Interviewer: The target is an SH3 domain-containing protein from Nonomuraea: MTRKPFLTRLGTVAATMVVLGASLSGQVQPAAAESAAAPTCRGWVHGNYDAGWDSIAKASYLKVGPYAVCGNIKYLRENTKVYFHCQRLNGYGHTWVYVRVEGTKKEGWVSFDNLEHWSANLIAHCDG

The starting binder is a nanobody, numbered sequentially along its chain: QVQLQESGGGLVQAGGSLRLSCAASGNTSGIFLTGWYRQAPGKEREFVAGIFSSGYTSYADSVKGRFTISRDNAKNTVYLQMNSLKPEDTAVYYCAVLRRRPGGRGRTTWYWGQGTQVTVSS

Structure prediction before any mutation:
């Protein structure tokens, strides 16, 4: 995630996408101090609202917040079973799920993209 | 496999309003999240608003209270109503959808539109 890519674009070196390339195509620009404000890793509302579960499809970490840059709580190997609490969009618009790891008391965030996607539309929302 | 066509962008004075549309066509079964993103020159693309197939919505803090995302299922179209526009809202706005293949477990894929320019003059 991160950069962007994304948008397809291409960045580099860093930098992004559109569609076509660019928009600007690989140009590096001044660091704009702005908007997609730095991720906040703590303080996100969550609750045990969902009775479902899934397994980890891509080995990854349980996180203290719903962003890849947030701190790691526990490494999750492929096929680790997790019980859902709820899902939400982070500040980048990506879906993260608050879960408890089976067999432990560890709770935290996993990226939706790292799950087997057993029941994506059935996961209860964290703030609603 | 999914094509997205944004429309509704244009030039507007600060304080004005625009409504963007994102019409989805092609293989639209399995879309469960549609989002609006924007990218201003010199900045990274940022999330603006999203709507799940359940109807649940989420907004970036910078647009809460001013923008509203909505969906018309009969038309496979998602809208972004943008009110009280500011020069800082100037950007190319992209629609994107996240689709899960029908039939259960499977990868999800993002599909992106080509973007529509919104320019807010002071």
């Amino acid at each position: 995630m991160t950069r962007k890519p994304f948008l397809t674009r291409l960045g580099t070196v860093a930098a992004t996408m559109v569609v076509l390339g660019a928009s600007l195509s690989g140009q590096v620009q001044p660091a704009a101090a702005e908007s997609a404000a730095a991720p906040t890793c703590r303080g996100w509302v969550h609750g045990n609202y969902d009775a479902g579960w899934d397994s980890i499809a891509k080995a990854s970490y349980l996180k203290v917040g719903p962003y890849a840059v947030c701190g790691n709580i526990k490494y999750l190997r492929e096929n680790t079973k997790v019980y859902f609490h709820c899902q939400r969009l982070n500040g980048y618009g990506h879906t993260w799920v608050y879960v408890r790891v089976e067999g432990t008391k560890k709770e935290g965030w996993v990226s939706f993209d790292n799950l087997e996607h057993w029941s994506a539309n059935l996961i209860a929302h964290c703030d609603g | 496999q999914v094509q997205l066509q944004e429309s509704g962008g244009g030039l507007v004075q600060a304080g004005g309003s625009l409504r963007l549309s994102c019409a989805a066509s092609g293989n639209t079964s399995g879309i469960f999240l549609t989002g609006w993103y924007r990218q201003a020159p010199g900045k990274e693309r940022e999330f603006v608003a999203g709507i799940f197939s359940s109807g649940y919505t989420s907004y970036a803090d910078s647009v809460k209270g001013r923008f509203t995302i909505s969906r018309d299922n009969a038309k496979n179209t998602v809208y972004l109503q943008m009110n009280s526009l500011k020069p800082e809202d100037t950007a190319v706005y992209y629609c994107a959808v996240l689709r899960r293949r029908p039939g259960g477990r499977g990868r999800t894929t993002w599909y992106w539109g080509q973007g529509t320019q919104v320019t807010v003059s002071s």

Where do they meet?

Designer: Mainly along the target's Q87 to T95 stretch, its helical F112 and D113, and the loop that follows, out to D127. All structures and outcomes here are computed predictions, untested by experiment. Each mutant is compared with the reference, the best design so far.

Interviewer: Binder S58, in CDR2, rests against target L89. True or false: S to E at position 58 is predicted to favor binding.

Designer: True, by a large margin, and this becomes the reference. E58 packs against target R88 and L89 and hydrogen-bonds to the L89 backbone. The pose shifts, bringing binder L98 and R100 onto target F112. Glutamate's longer reach probably anchors the nanobody to this strand.

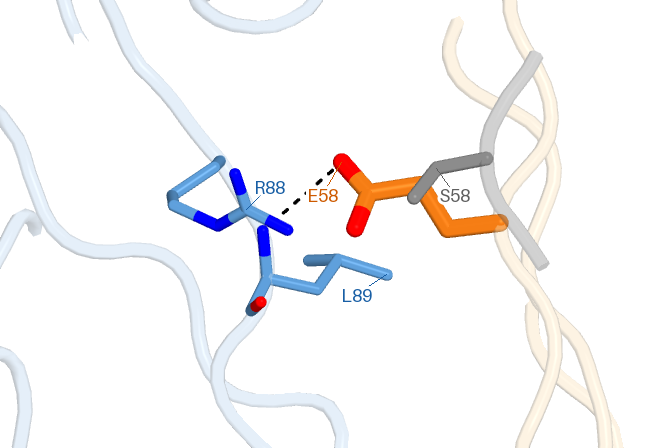
S to E at position 58 beside target R88 and L89, with the old side chain gray, the new one orange and target residues blue. These views use one predicted model apiece and draw its polar contacts as dashes; some don't hold up in repeat predictions, and the text doesn't count them.

Interviewer: Take E to S at position 58, which holds that strand, with W to T at position 110, in CDR3, which grazes target G93 and D113. Is predicted binding worse or better?

Designer: Much worse. Serine keeps only the L89 contact, T110 finds no stable partner, and binder L98 and R100 leave target F112. Undoing the earlier gain could explain it, though losing the tryptophan may contribute.

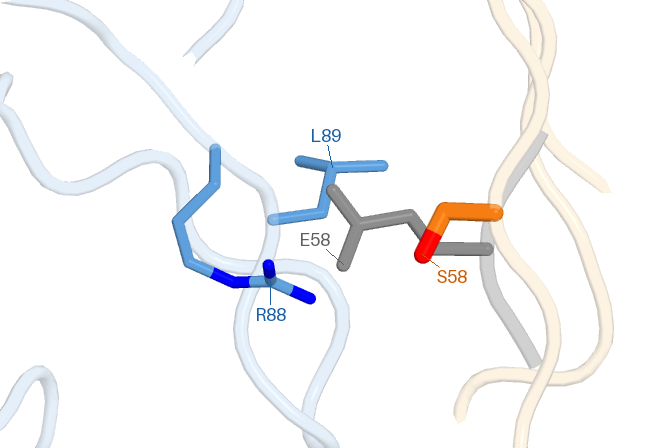
E to S at position 58, with target R88 and L89.

Interviewer: Binder Y56 lies against target H125, and G106 bonds backbone to backbone with target E116. Do Y to R at position 56 and G to Y at position 106 undermine the predicted binding?

Designer: Yes, severely. No reliable pose emerges. Tyrosine may crowd the closely fitted CDR3 backbone, but either mutation could be responsible.

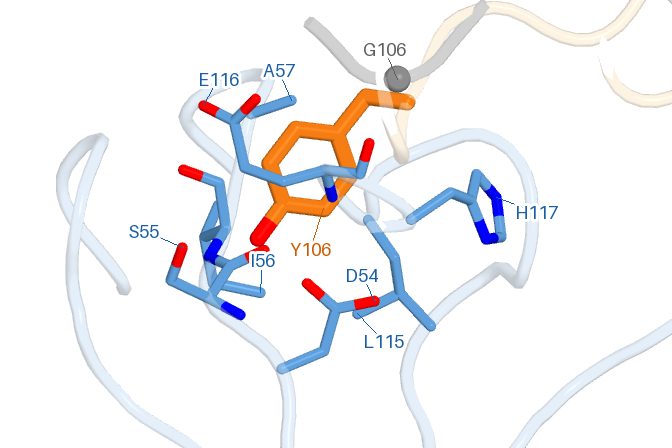
G to Y at position 106, overlaid on the reference pose near target L115, E116 and H117.

Interviewer: Back to binder E58, against target R88 and L89. True or false: E to F at position 58 should favor binding.

Designer: False; predicted binding suffers greatly, and the placement becomes uncertain. Phenylalanine's ring cannot make the hydrogen bond to the L89 backbone, so hydrophobic bulk seems a poor substitute.

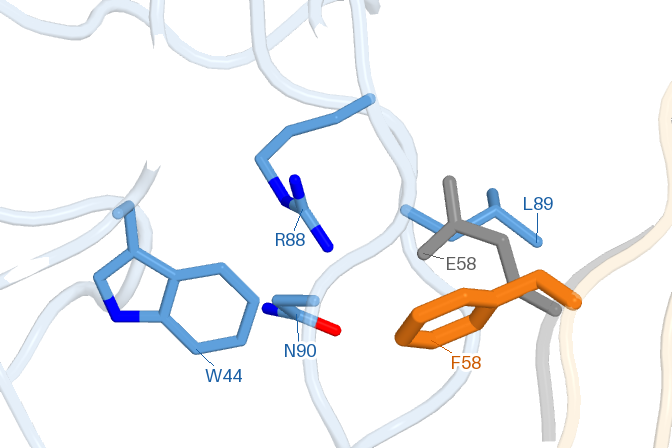
E to F at position 58, near target R88, L89 and N90.

Interviewer: Binder R100 touches target F112, H117 and A120 and bonds to the A120 and N121 backbone. How does predicted binding fare with R to K at position 100, plus Y to L at position 56, against target H125?

Designer: Far worse, with no dependable pose. Lysine keeps the charge but lacks arginine's flat, branched hydrogen-bonding tip, and leucine lacks a ring. Either loss might matter.

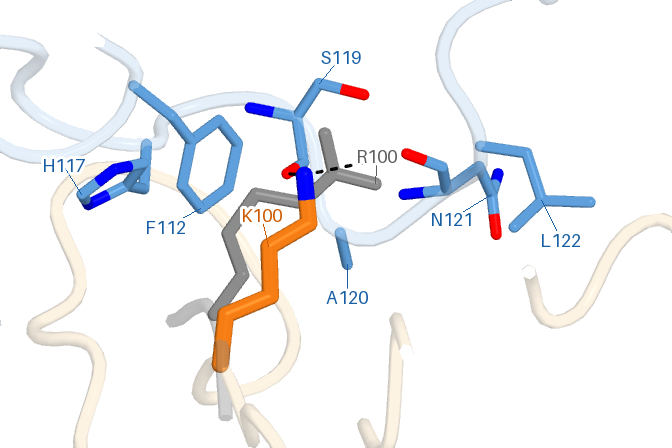
R to K at position 100, with target F112, H117, A120 and N121.

Interviewer: Binder R101 only brushes target H117. Does R to N at position 101 undermine the reference in the model?

Designer: Yes, it does. Asparagine makes no lasting contact, and the pose moves. Binder R105 gains a salt bridge to target E116, but binder F32 leaves target L122 and L98 leaves target F112. Perhaps R101 helps shape CDR3; its own contact explains little.

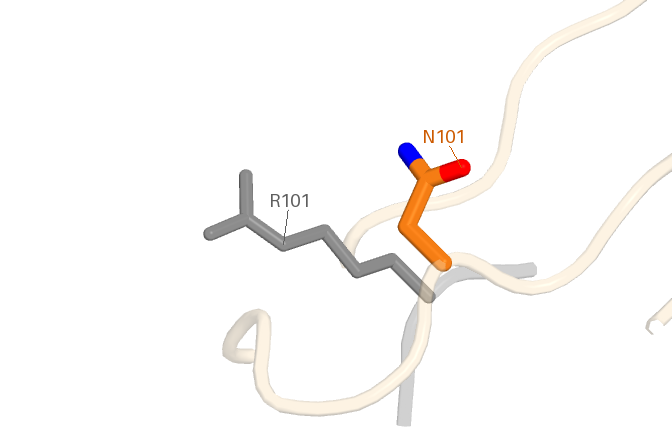
R to N at position 101, with no target residue near enough to draw.

Interviewer: Binder F52 packs against target Q87, L89 and H125, and G104 bonds to the target's H117 backbone. True or false: F to D at position 52 with G to A at position 104 is expected to help binding.

Designer: False; it is much worse, with no trustworthy pose. I suspect the small, charged aspartate cannot replace the ring's packing, though the alanine's effect is not separated.

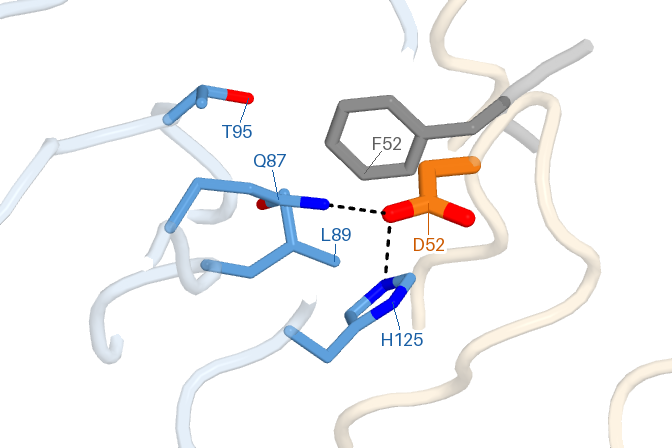
F to D at position 52, among target Q87, L89 and H125.

Interviewer: Binder F32, in CDR1, sits against target Q87, F112 and L122. Is modelled binding worse or better with F to Y at position 32, plus G to V at position 104, beside target H117?

Designer: Neither; it is about level, so the reference stays. Y32 keeps the packing and hydrogen-bonds to target Q87 and the I123 backbone, while V104 loses the H117 bond. A gain and a loss may be cancelling.

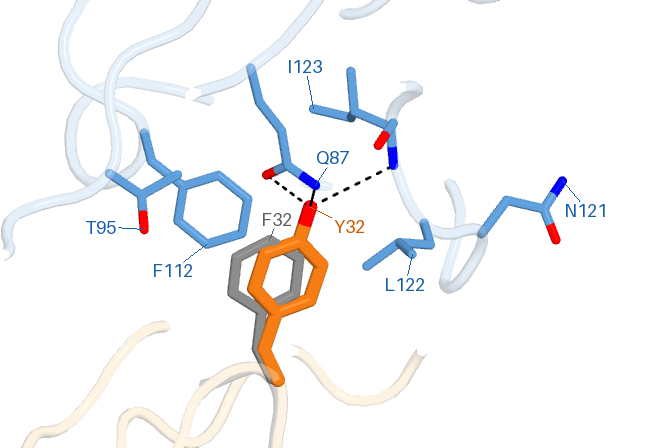
F to Y at position 32 near target Q87, F112, L122 and I123, with the old binder overlaid on the new pose.

Interviewer: Now pair F to Y at position 32, in that same spot, with S to R at position 53, which skims target L122. Does that undermine the predicted binding?

Designer: No, it builds on it, and both mutations enter the reference. The pose adjusts, and Y32 again bonds to target Q87 and I123. R53 lies along target L122 and bonds to the A120 backbone. Both seem to suit a surface mixing hydrophobic side chains with exposed backbone, but neither earns the credit alone.

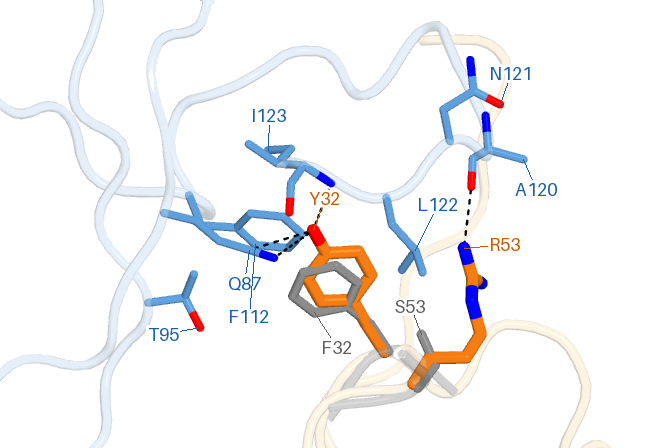
F to Y at position 32 and S to R at position 53, with target Q87, F112, A120, L122 and I123.

Interviewer: Binder S54 hydrogen-bonds to target H125, which binder Y56 leans on. True or false: S to V at position 54 with Y to F at position 56 should favor binding.

Designer: False; the prediction is far worse. F56 still meets H125, but V54 trades the hydrogen bond for packing on target L122. In the shifted pose, binder Y32 and R53 both lose L122, so valine may be displacing useful neighbors.

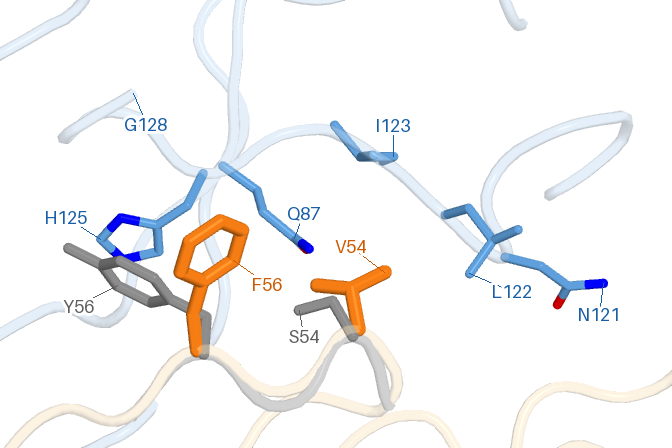
S to V at position 54 and Y to F at position 56 near target L122 and H125, with the old binder overlaid on the new pose.

Interviewer: Binder Y32 engages target Q87, F112, L122 and I123, while G50 hardly reaches target L89. Is predicted binding worse or better with Y to H at position 32 and G to M at position 50?

Designer: Essentially unchanged, and neither is kept. H32 retains target F112 and bonds to T95, M50 packs against target L89, and binder E58 forms a salt bridge with target R88. These gains may offset the lost tyrosine contacts.

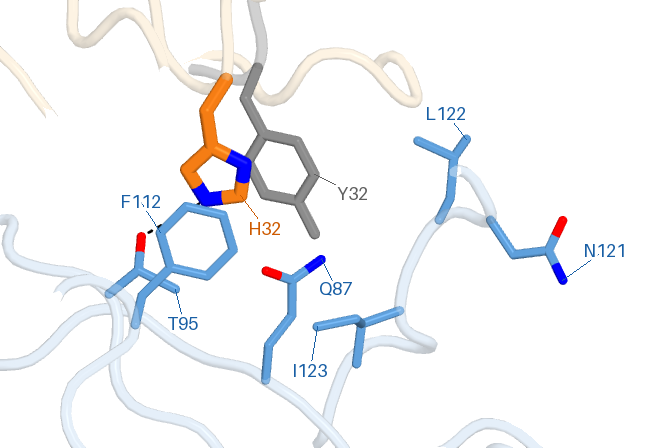
Y to H at position 32, with target Q87, T95 and F112.

Interviewer: Binder L33 also contacts target L89. Does L to F at position 33 undermine the modelled binding?

Designer: Yes, badly. F33 still touches L89, but the pose shifts and binder E58 loses its bond to that residue's backbone. The larger ring probably pushes the nanobody out of register.

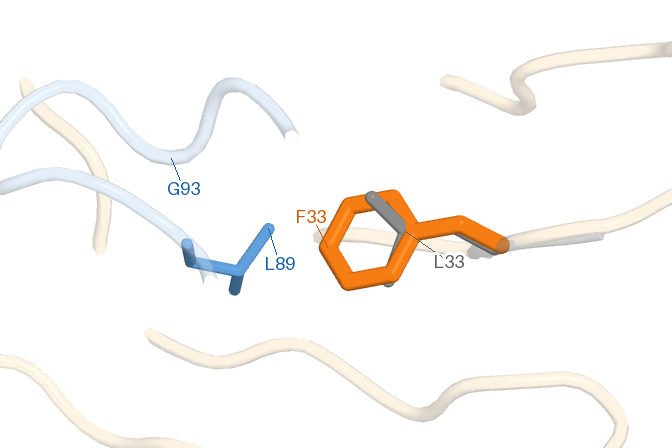
L to F at position 33 near target L89 and G93, with the old binder overlaid on the new pose.

Interviewer: Consider Y to Q at position 32, by target Q87 and F112, with E to F at position 58, by target R88 and L89. True or false: the pair is predicted to favor binding.

Designer: False; it falls far behind, with no convincing pose. Phenylalanine at 58 was already damaging alone, so this says little about the glutamine.

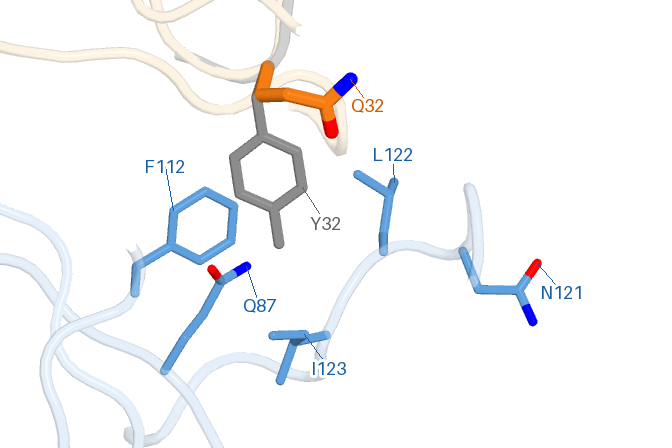
Y to Q at position 32, overlaid on the reference pose near target Q87, F112 and L122.

Interviewer: Binder R53 touches target L122 and bonds to the A120 backbone. Is predicted binding worse or better with R to K at position 53?

Designer: Neither, so arginine stays. Lysine keeps the L122 packing without the hydrogen bond, which suggests that bond is dispensable and a long, positive side chain suffices.

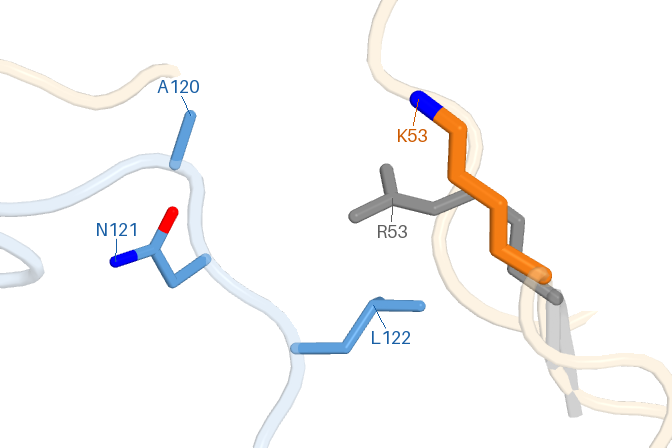
R to K at position 53, with target A120, N121 and L122.

Interviewer: Do F to E at position 52, against target Q87, L89 and H125, and R to Y at position 101, just touching target H117, undermine the predicted binding?

Designer: Yes, greatly. E52 hydrogen-bonds to target Q87 but gives up the ring's packing, and binder Y32 loses Q87. Y101 remains marginal. Both acids at 52 fare poorly, hinting that a ring is needed, though each comes with another mutation.

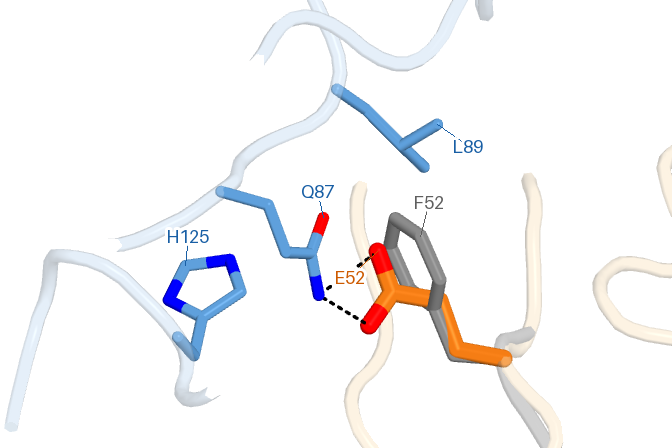
F to E at position 52 near target Q87, L89 and H125, with the old binder overlaid on the new pose.

Interviewer: Take L to F at position 33, against target L89, with W to S at position 110, which grazes target G93. True or false: binding is expected to benefit.

Designer: False; it is much worse, and no pose is credible. Phenylalanine at 33 hurts by itself, leaving the tryptophan's role unresolved.

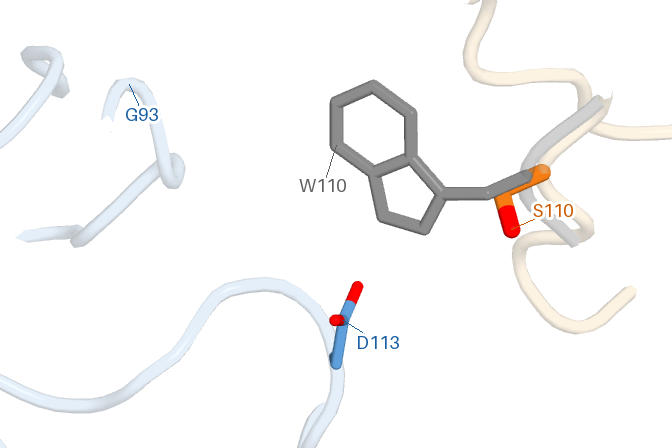
W to S at position 110, overlaid on the reference pose near target G93 and D113.

Interviewer: Is predicted binding worse or better with Y to R at position 56, against target H125, and E to D at position 58, against target R88 and L89?

Designer: Worse. R56 keeps H125 and forms a salt bridge with target D127, and D58 forms one with target R88. But the bond to the L89 backbone disappears, perhaps because aspartate is too short. Charge pairing apparently cannot make up for what is lost.

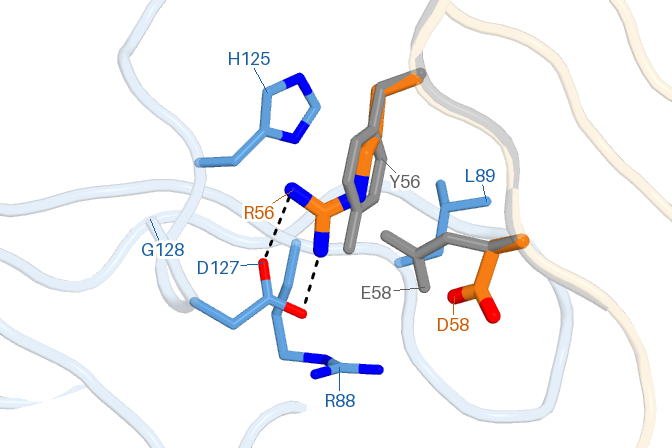
Y to R at position 56 and E to D at position 58 near target R88, L89, H125 and D127, with the old binder overlaid on the new pose.

Interviewer: Which design comes out best overall?

Designer: The one with F to Y at position 32, S to R at position 53 and S to E at position 58. It is predicted to bind far better than the start, with a confidently modelled interface: QVQLQESGGGLVQAGGSLRLSCAASGNTSGIYLTGWYRQAPGKEREFVAGIFRSGYTEYADSVKGRFTISRDNAKNTVYLQMNSLKPEDTAVYYCAVLRRRPGGRGRTTWYWGQGTQVTVSS

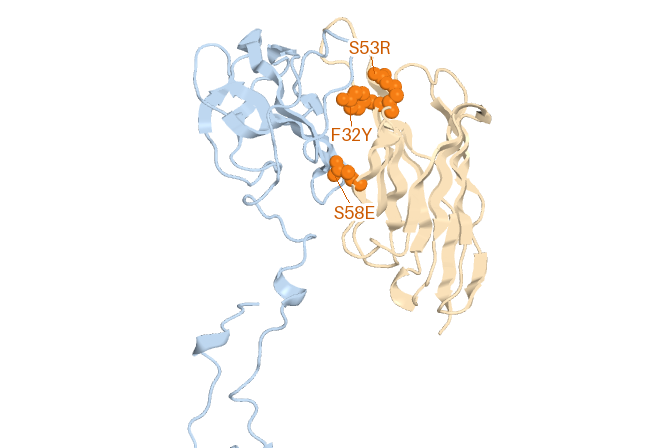
The final complex, with the target pale blue, the binder pale orange and the side chains that differ from the start as orange spheres.

Interviewer: So what does this target want from a binder?

Designer: The predictions most clearly favor glutamate at binder position 58, reaching the target's L89 backbone, with leucine at 33 and probably phenylalanine at 52 packing around L89. They favor a ring at 32 against target F112, with tyrosine adding hydrogen bonds, and arginine or lysine at 53 along target L122. Less certainly, they favor keeping binder S54 and Y56 at target H125, and R100, R101 and the CDR3 glycines along the target's E116 to N121 loop. They argue against phenylalanine at 33 or 58, acids at 52, and trading a backbone anchor for salt bridges.